Designing an antibody against an LprI family protein

How can an antibody grip a largely helical surface where greasy side chains sit among charges of both signs? It must cover the nonpolar patches without leaving buried charges unpaired. That is the problem posed by this lysozyme inhibitor LprI family protein from Psychrosphaera. All structures here are computed, and calculation, not experiment, decides whether each change helps binding, harms it or leaves it alone.

The target, possibly one domain of the full protein: MLNKKFLLVYLLLFVSEGLLANKIDAEYVDRFGVPEVNVCKTKFDDKVNYSACLDTVHTSKVRELEIWQKNIVFKLQEVAEINGRRDAITLFKSTSKEFEQFKNKNCKWQYLSMLPDASIAANMSKECHIYMTIQRTNELKQLSQFEFF

The starting antibody Fv: VH: DVQLQESGPSLVKPSQTLSLTCSVTGDSVKNNAWSWIRKFPGNRLEYMGYVFDDGLPYYNPSLKSRISITRDTSKNQYYLDLNSVTTEDTATYYCANKSGKYWGQGTLVTVSA VL: DIVLTQSPATLSVTPGNSVSLSCRASQSVYRSLHWYQQKSHESPRLLIKYASYRLSGIPSRFRGRGRGTRFRLSINSVETEDFGMYFCQQRLDLLTTFGGGTKLEIK

Modelled complex:
Amino acid sequence: MLNKKFLLVYLLLFVSEGLLANKIDAEYVDRFGVPEVNVCKTKFDDKVNYSACLDTVHTSKVRELEIWQKNIVFKLQEVAEINGRRDAITLFKSTSKEFEQFKNKNCKWQYLSMLPDASIAANMSKECHIYMTIQRTNELKQLSQFEFF
Amino acid sequence: DVQLQESGPSLVKPSQTLSLTCSVTGDSVKNNAWSWIRKFPGNRLEYMGYVFDDGLPYYNPSLKSRISITRDTSKNQYYLDLNSVTTEDTATYYCANKSGKYWGQGTLVTVSA
Amino acid sequence: DIVLTQSPATLSVTPGNSVSLSCRASQSVYRSLHWYQQKSHESPRLLIKYASYRLSGIPSRFRGRGRGTRFRLSINSVETEDFGMYFCQQRLDLLTTFGGGTKLEIK
Repeated sequence: MLNKKFLLVYLLLFVSEGLLANKIDAEYVDRFGVPEVNVCKTKFDDKVNYSACLDTVHTSKVRELEIWQKNIVFKLQEVAEINGRRDAITLFKSTSKEFEQFKNKNCKWQYLSMLPDASIAANMSKECHIYMTIQRTNELKQLSQFEFF
Repeated sequence: DVQLQESGPSLVKPSQTLSLTCSVTGDSVKNNAWSWIRKFPGNRLEYMGYVFDDGLPYYNPSLKSRISITRDTSKNQYYLDLNSVTTEDTATYYCANKSGKYWGQGTLVTVSA
Repeated sequence: DIVLTQSPATLSVTPGNSVSLSCRASQSVYRSLHWYQQKSHESPRLLIKYASYRLSGIPSRFRGRGRGTRFRLSINSVETEDFGMYFCQQRLDLLTTFGGGTKLEIK
């Protein structure tokens, strides 16, 4: 049935389709417009490297959020020496834990809504995690500017 | 009562690593956030960095490529490592808690060939 | 970085008189400004945190006030033990910074 020319053409088409399946659609954009995510899109046109770039951005943004959370806890500890309200510290730490739970669920329903296209769903979920982490960090920066007593 | 004491060399050669130890007595190093601060000739103070009560560090961006602050909870100590020093790193080095309530006595470190 | 400018650089006073030291921030630090004293051959000593809260054991002649970009430390009836350097510090940013200091000296 297949001769060497037909088999070669078939193999070339199969390899070509595999290479295109690994590329990001040129029209794809991050729904949230995050600058660091846009940098990943401009640096990489393949799904694997784009996804790895998103992981690097997310890790960096999580580290920044952790620093700001610790800074708020430190400020609340100093205030507690004045007003005795250590329950504010406990409640703030609880909101940090609840934020992670909310972020996970909020990005998960978006992931599920994009199935069965798992690669698009995964990238959109990572973009959601990055965006929410940045937004929470900005909120904590703003709150840290207020007087707590 | 909480007491802090710096220890380490008073003389370091250029390009070497400056390593200092802060020994904490009167409380656990896990119960505070701890910092290193230096005072240059001419009375200018510089905040070098700190570690939170769980060991998460934050460093002055001007030192970020050269500085490390770590701790050993079993010895109740925390440490400063400053790499690739120059004569401009000559200063009195203080350990202190992040709130500024507790300070060591300070140790003069001279960077000279 | 948030820059703190202290003035005057040196302040000469006869014991018993009152003085006021100034610290100005390059941007609002709200009330996140703190005052230290450093006498010769001593470590810095925190006097006032959050602009106006005097720490336990600090004499009541020390008063802090201000918010935003302008802050003052007042010392009523200066005593001989008060002479030395005074620094302001901001803690709004993750990188805390100090002012250049005011030297309080005997006239």

Antibody residues are marked HC (heavy chain) or LC (light chain) and numbered sequentially along each chain. Unmarked residues belong to the target. Each variant is built on the baseline, the best design so far, and compared with it.

What does HC A33V do in CDR-H1, where the alanine has no steady target contact? Predicted binding is improved, and this variant becomes the baseline. The valine only grazes F74, so it may help by filling a little space or steadying its loop.

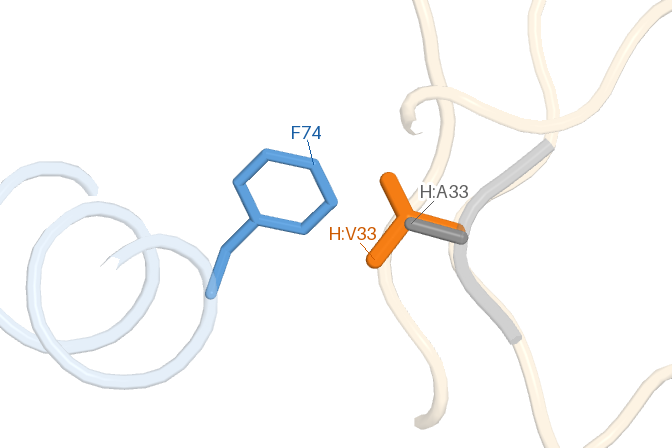
HC A33V beside F74, with the old side chain gray, the new one orange and target residues blue. Dashes in these pictures mark polar contacts in a single prediction; the discussion ignores those that don't recur across predictions.

In CDR-L2, LC Y50 rests on E78 and F149, and LC Y53 on I82 and F149. How does LC Y50W/Y53S fare? It reduces predicted binding. The tryptophan lies against K75, F146 and E147, the serine just brushes E147, and LC K49 loses its salt bridge to E81. The loop seems displaced, though either replacement could be responsible.

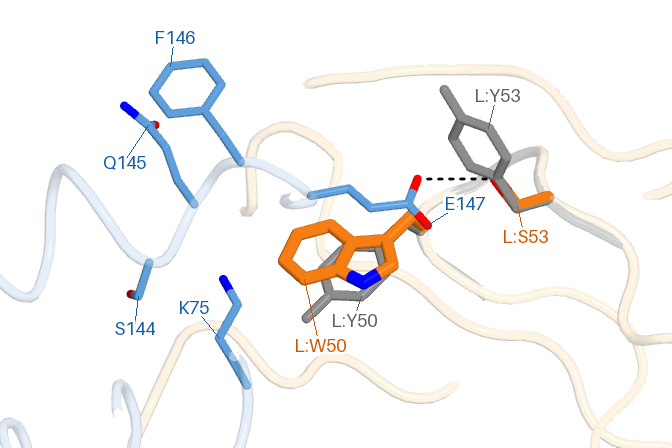
LC Y50W/Y53S near K75, Q145, F146 and E147, with the old binder laid onto the new pose.

LC L92 in CDR-L3 leans on Q145, so what follows from LC L92V? Predicted binding is essentially unchanged, and the leucine stays. Valine keeps the contact, while LC Y30 gains a hydrogen bond to Q145. The full length of leucine appears unnecessary.

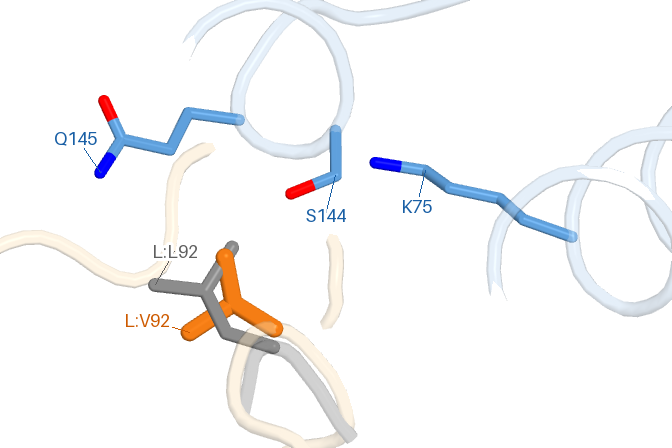
LC L92V with K75, S144 and Q145.

What about LC S32D/T96F, at CDR-L1 and CDR-L3 positions that make no steady target contact? The pair improves predicted binding and joins the baseline. The aspartate forms a salt bridge with K75, and the phenylalanine packs against F74. LC K49 also reaches E78, and LC Y50 reaches V79. Pairing a charge and covering an aromatic ring are both plausible gains, but their shares cannot be separated.

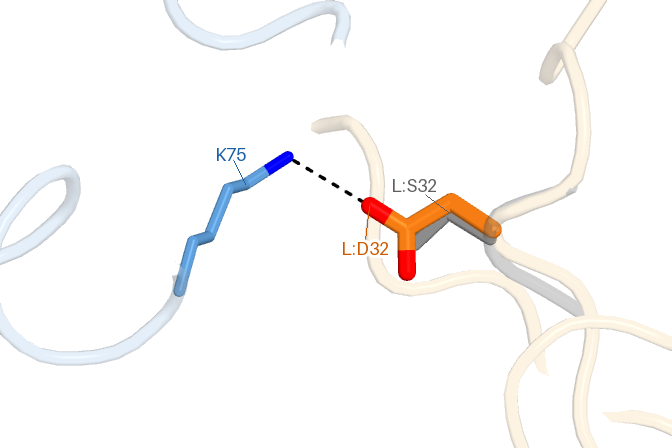
LC S32D with K75.

LC L92 now touches Q145 and hydrogen-bonds to K75 through its backbone. What is the effect of LC L92E? Predicted binding holds steady, so the baseline stands. Glutamate keeps both contacts and adds a salt bridge to K75, but LC F96 slips off F74. That loss may offset the bridge, or K75 may gain little from a second acid.

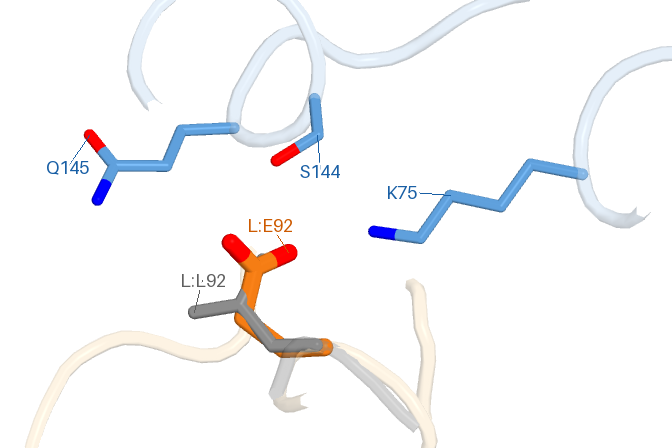
LC L92E with K75, S144 and Q145.

What happens with HC F52P/LC D32T, which replaces a CDR-H2 ring lying on K70 and the acid paired with K75? Predicted binding is sharply reduced. No reliable bound arrangement emerges, so there are no contacts to interpret. Proline may distort the loop, and threonine cannot supply the lost charge.

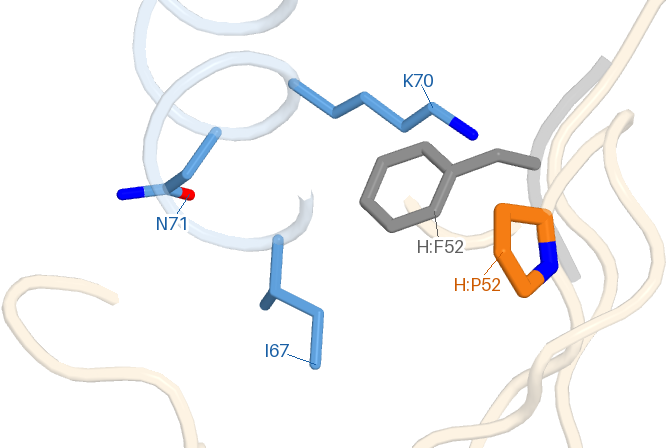
HC F52P with I67, K70 and N71.

In CDR-L1, LC Y30 lies against Q145 and E147, while LC D32 pairs with K75. Where does LC Y30F/D32S lead? It leads to reduced predicted binding. Phenylalanine keeps the tyrosine's contacts, but serine finds no steady partner, and LC Y50 and LC F96 leave V79 and F74. The missing salt bridge is the likelier cause, although it is not tested alone.

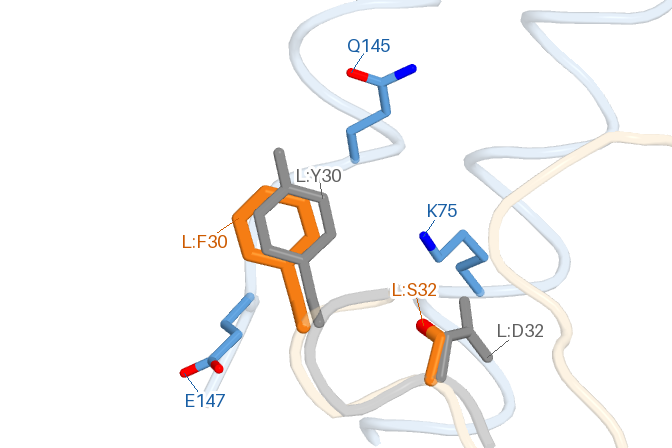
LC Y30F/D32S with K75, Q145 and E147.

How does HC Y58R/LC D32Y compare, given that the old CDR-H2 tyrosine covers I67 and the aspartate pairs with K75? Predicted binding is greatly reduced. The arginine keeps I67 and bridges to E64, while the new tyrosine touches K75 and F146 and hydrogen-bonds to the F146 backbone. These additions apparently cannot repay the lost K75 salt bridge and the light-chain contacts lost at F74, V79 and E78.

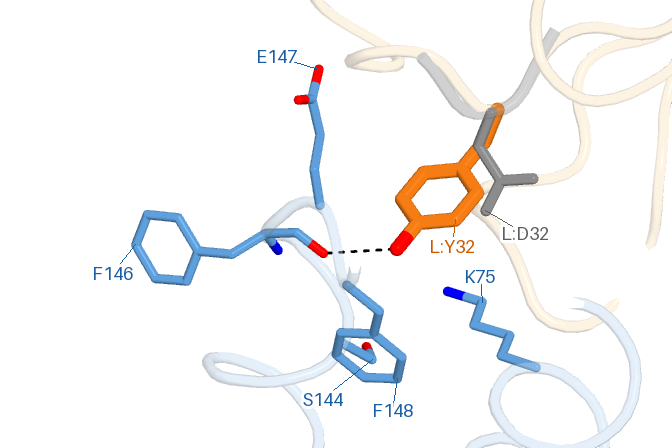
LC D32Y with K75, S144, F146, E147 and F148.

HC F52 packs along K70, so what does HC F52D do beside this lysine? Predicted binding is heavily reduced, and the complex cannot be modelled with confidence. The ring probably covers the lysine's hydrocarbon stem, a poor place for a short acid, especially with HC D53 and HC D54 next door.

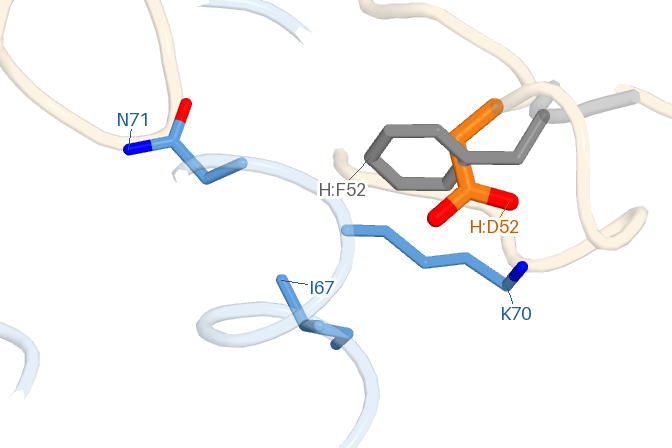
HC F52D near I67, K70 and N71, with the variant laid onto the earlier design's pose.

What comes of LC R91Y, at the CDR-L3 arginine that forms a salt bridge with E78? The result is a large reduction in predicted binding. Tyrosine packs on F74, but the bridge is gone and LC Y50 loses touch with E78. Charge pairing here seems worth much more than extra aromatic contact.

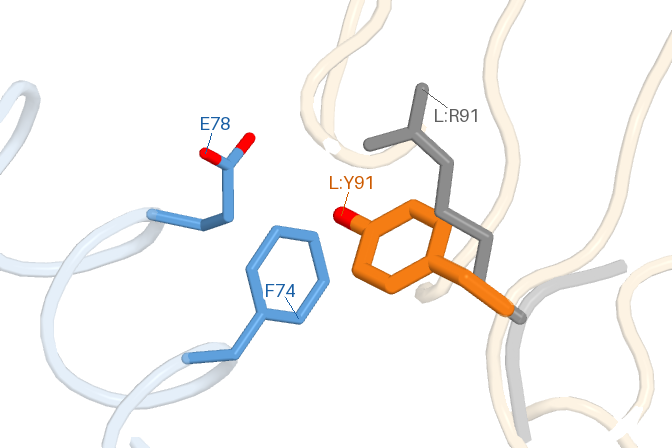
LC R91Y with F74 and E78.

And LC Y30G, which removes the side chain resting on Q145 and E147? Predicted binding is improved, and the glycine is carried forward. It scarcely meets E147, but neighboring LC R31 gains a salt bridge to that residue and a hydrogen bond to the F149 backbone. Extra room or backbone freedom probably lets the arginine settle.

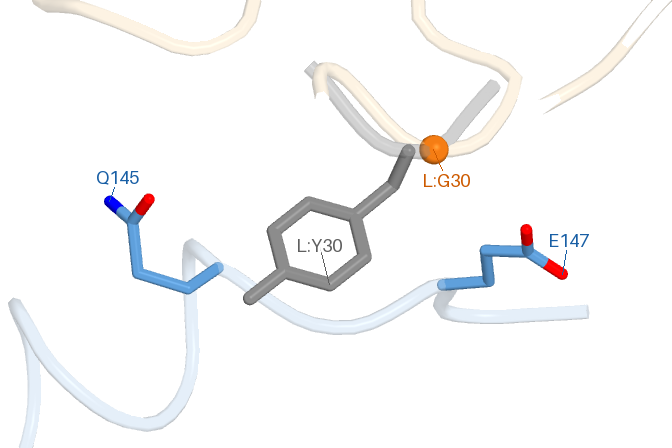
LC Y30G with Q145 and E147.

HC F52 lies on K70, and LC Y50 spans E78, V79, I82 and F149. What does HC F52I/LC Y50N bring? Predicted binding is reduced by a wide margin. Isoleucine still touches K70, but asparagine retains only I82, and the salt bridges from HC D54 to K70 and LC R31 to E147 disappear. Losing the tyrosine's broad coverage is a plausible cause, though the isoleucine may contribute.

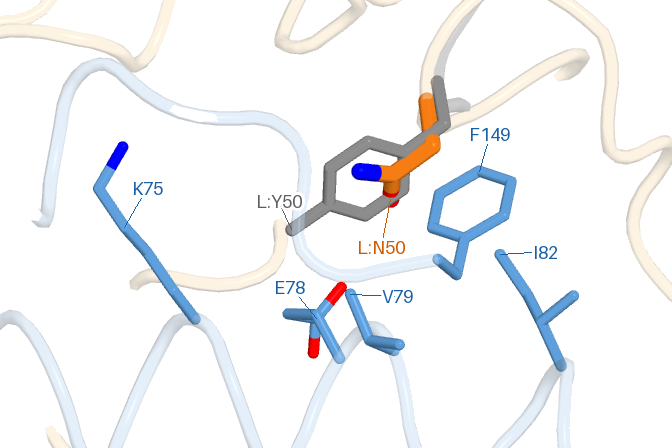
LC Y50N with K75, E78, V79, I82 and F149.

In CDR-H3, HC K98 lies against F74. How does HC K98M behave? It leaves predicted binding about unchanged and is not kept. Methionine makes the same contact, suggesting that the lysine serves through its nonpolar stem more than its charge.

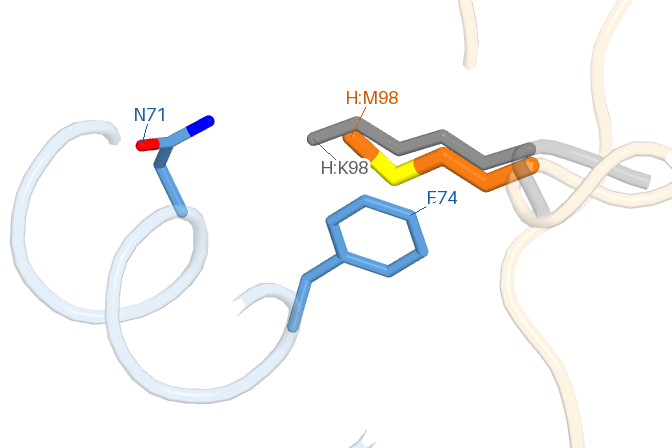
HC K98M with N71 and F74.

What results from LC L94W, where the CDR-L3 leucine nestles against I67, W68 and N71? Predicted binding is strongly reduced. Tryptophan keeps I67 and W68 but misses N71. HC L56 comes away from E66, I67 and K70, and HC D54 sits near the like-charged E66. The bulky ring seems to push CDR-H2 out of place.

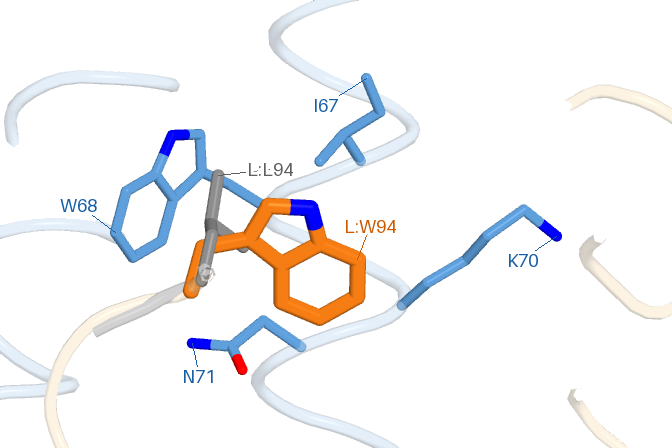
LC L94W with I67, W68, K70 and N71.

What does HC F52V make of the ring's contact with K70? Predicted binding stays much the same, and the phenylalanine remains. Valine still touches K70, although HC D54 and HC L56 lose their contacts with it. A nonpolar side chain that suits the backbone appears sufficient, which also points toward LC Y50N as the costlier replacement in HC F52I/LC Y50N.

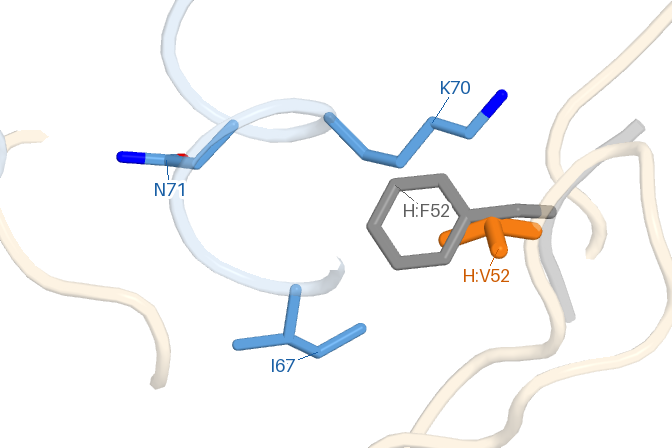
HC F52V with I67, K70 and N71.

HC S99 in CDR-H3 only skims F74 and E78, so what does HC S99Y do? Predicted binding is reduced. Tyrosine packs on both, and HC V33, HC F52 and HC D53 also close on F74. However, HC K98 leaves F74, HC L56 leaves K70, and LC L92 loses its hydrogen bond to K75. The ring probably shifts the fit at the expense of existing contacts.

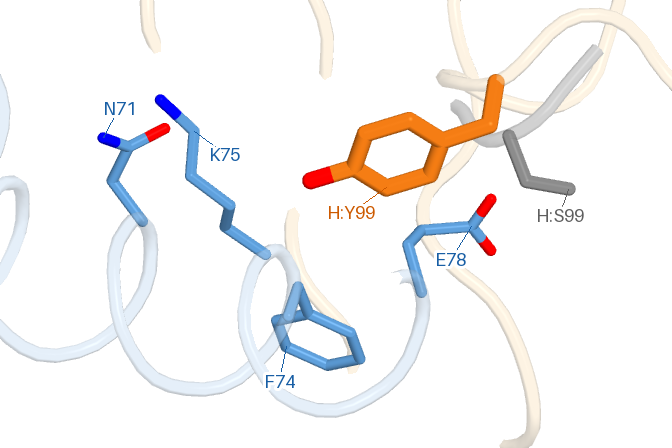
HC S99Y with N71, F74, K75 and E78.

The best design overall carries HC A33V and LC Y30G/S32D/T96F. Its predicted binding is greatly improved over the start, and its interface is modelled with confidence.

Its sequence: VH: DVQLQESGPSLVKPSQTLSLTCSVTGDSVKNNVWSWIRKFPGNRLEYMGYVFDDGLPYYNPSLKSRISITRDTSKNQYYLDLNSVTTEDTATYYCANKSGKYWGQGTLVTVSA VL: DIVLTQSPATLSVTPGNSVSLSCRASQSVGRDLHWYQQKSHESPRLLIKYASYRLSGIPSRFRGRGRGTRFRLSINSVETEDFGMYFCQQRLDLLFTFGGGTKLEIK

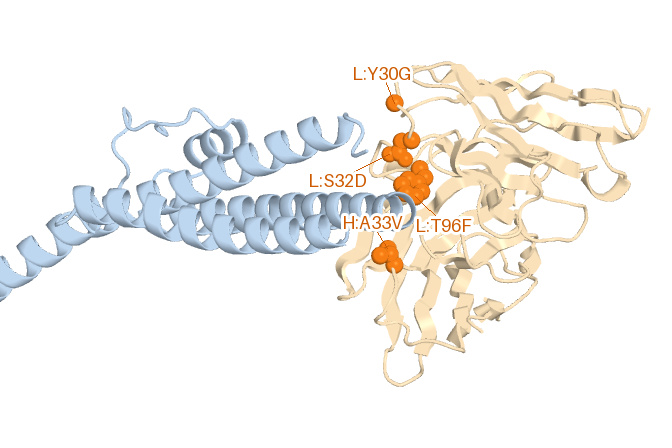
The final complex, with the target pale blue, the binder pale orange and side chains that differ from the start as orange spheres.

What does this target want from a binder? The predictions favor paired charges, most clearly LC R91 opposite E78 and probably LC D32 opposite K75. LC K49 meets E78 and E81, LC R31 and LC R67 meet E147, and HC D53 and HC D54 meet K70. Glycine at LC 30 appears to help LC R31 engage.

Between these charges, the predictions favor well-fitted nonpolar surfaces: leucine at LC 94 against I67 and W68, phenylalanine or valine at HC 52 along K70, and probably tyrosine at LC 50 across V79, I82 and F149. Around F74 they support valine at HC 33, lysine or methionine at HC 98, and possibly phenylalanine at LC 96. LC 92 accepts leucine, valine or glutamate. The changes they argue against are an acid at HC 52, bulky rings at LC 94 or HC 99, and trading the LC R91 salt bridge for aromatic packing.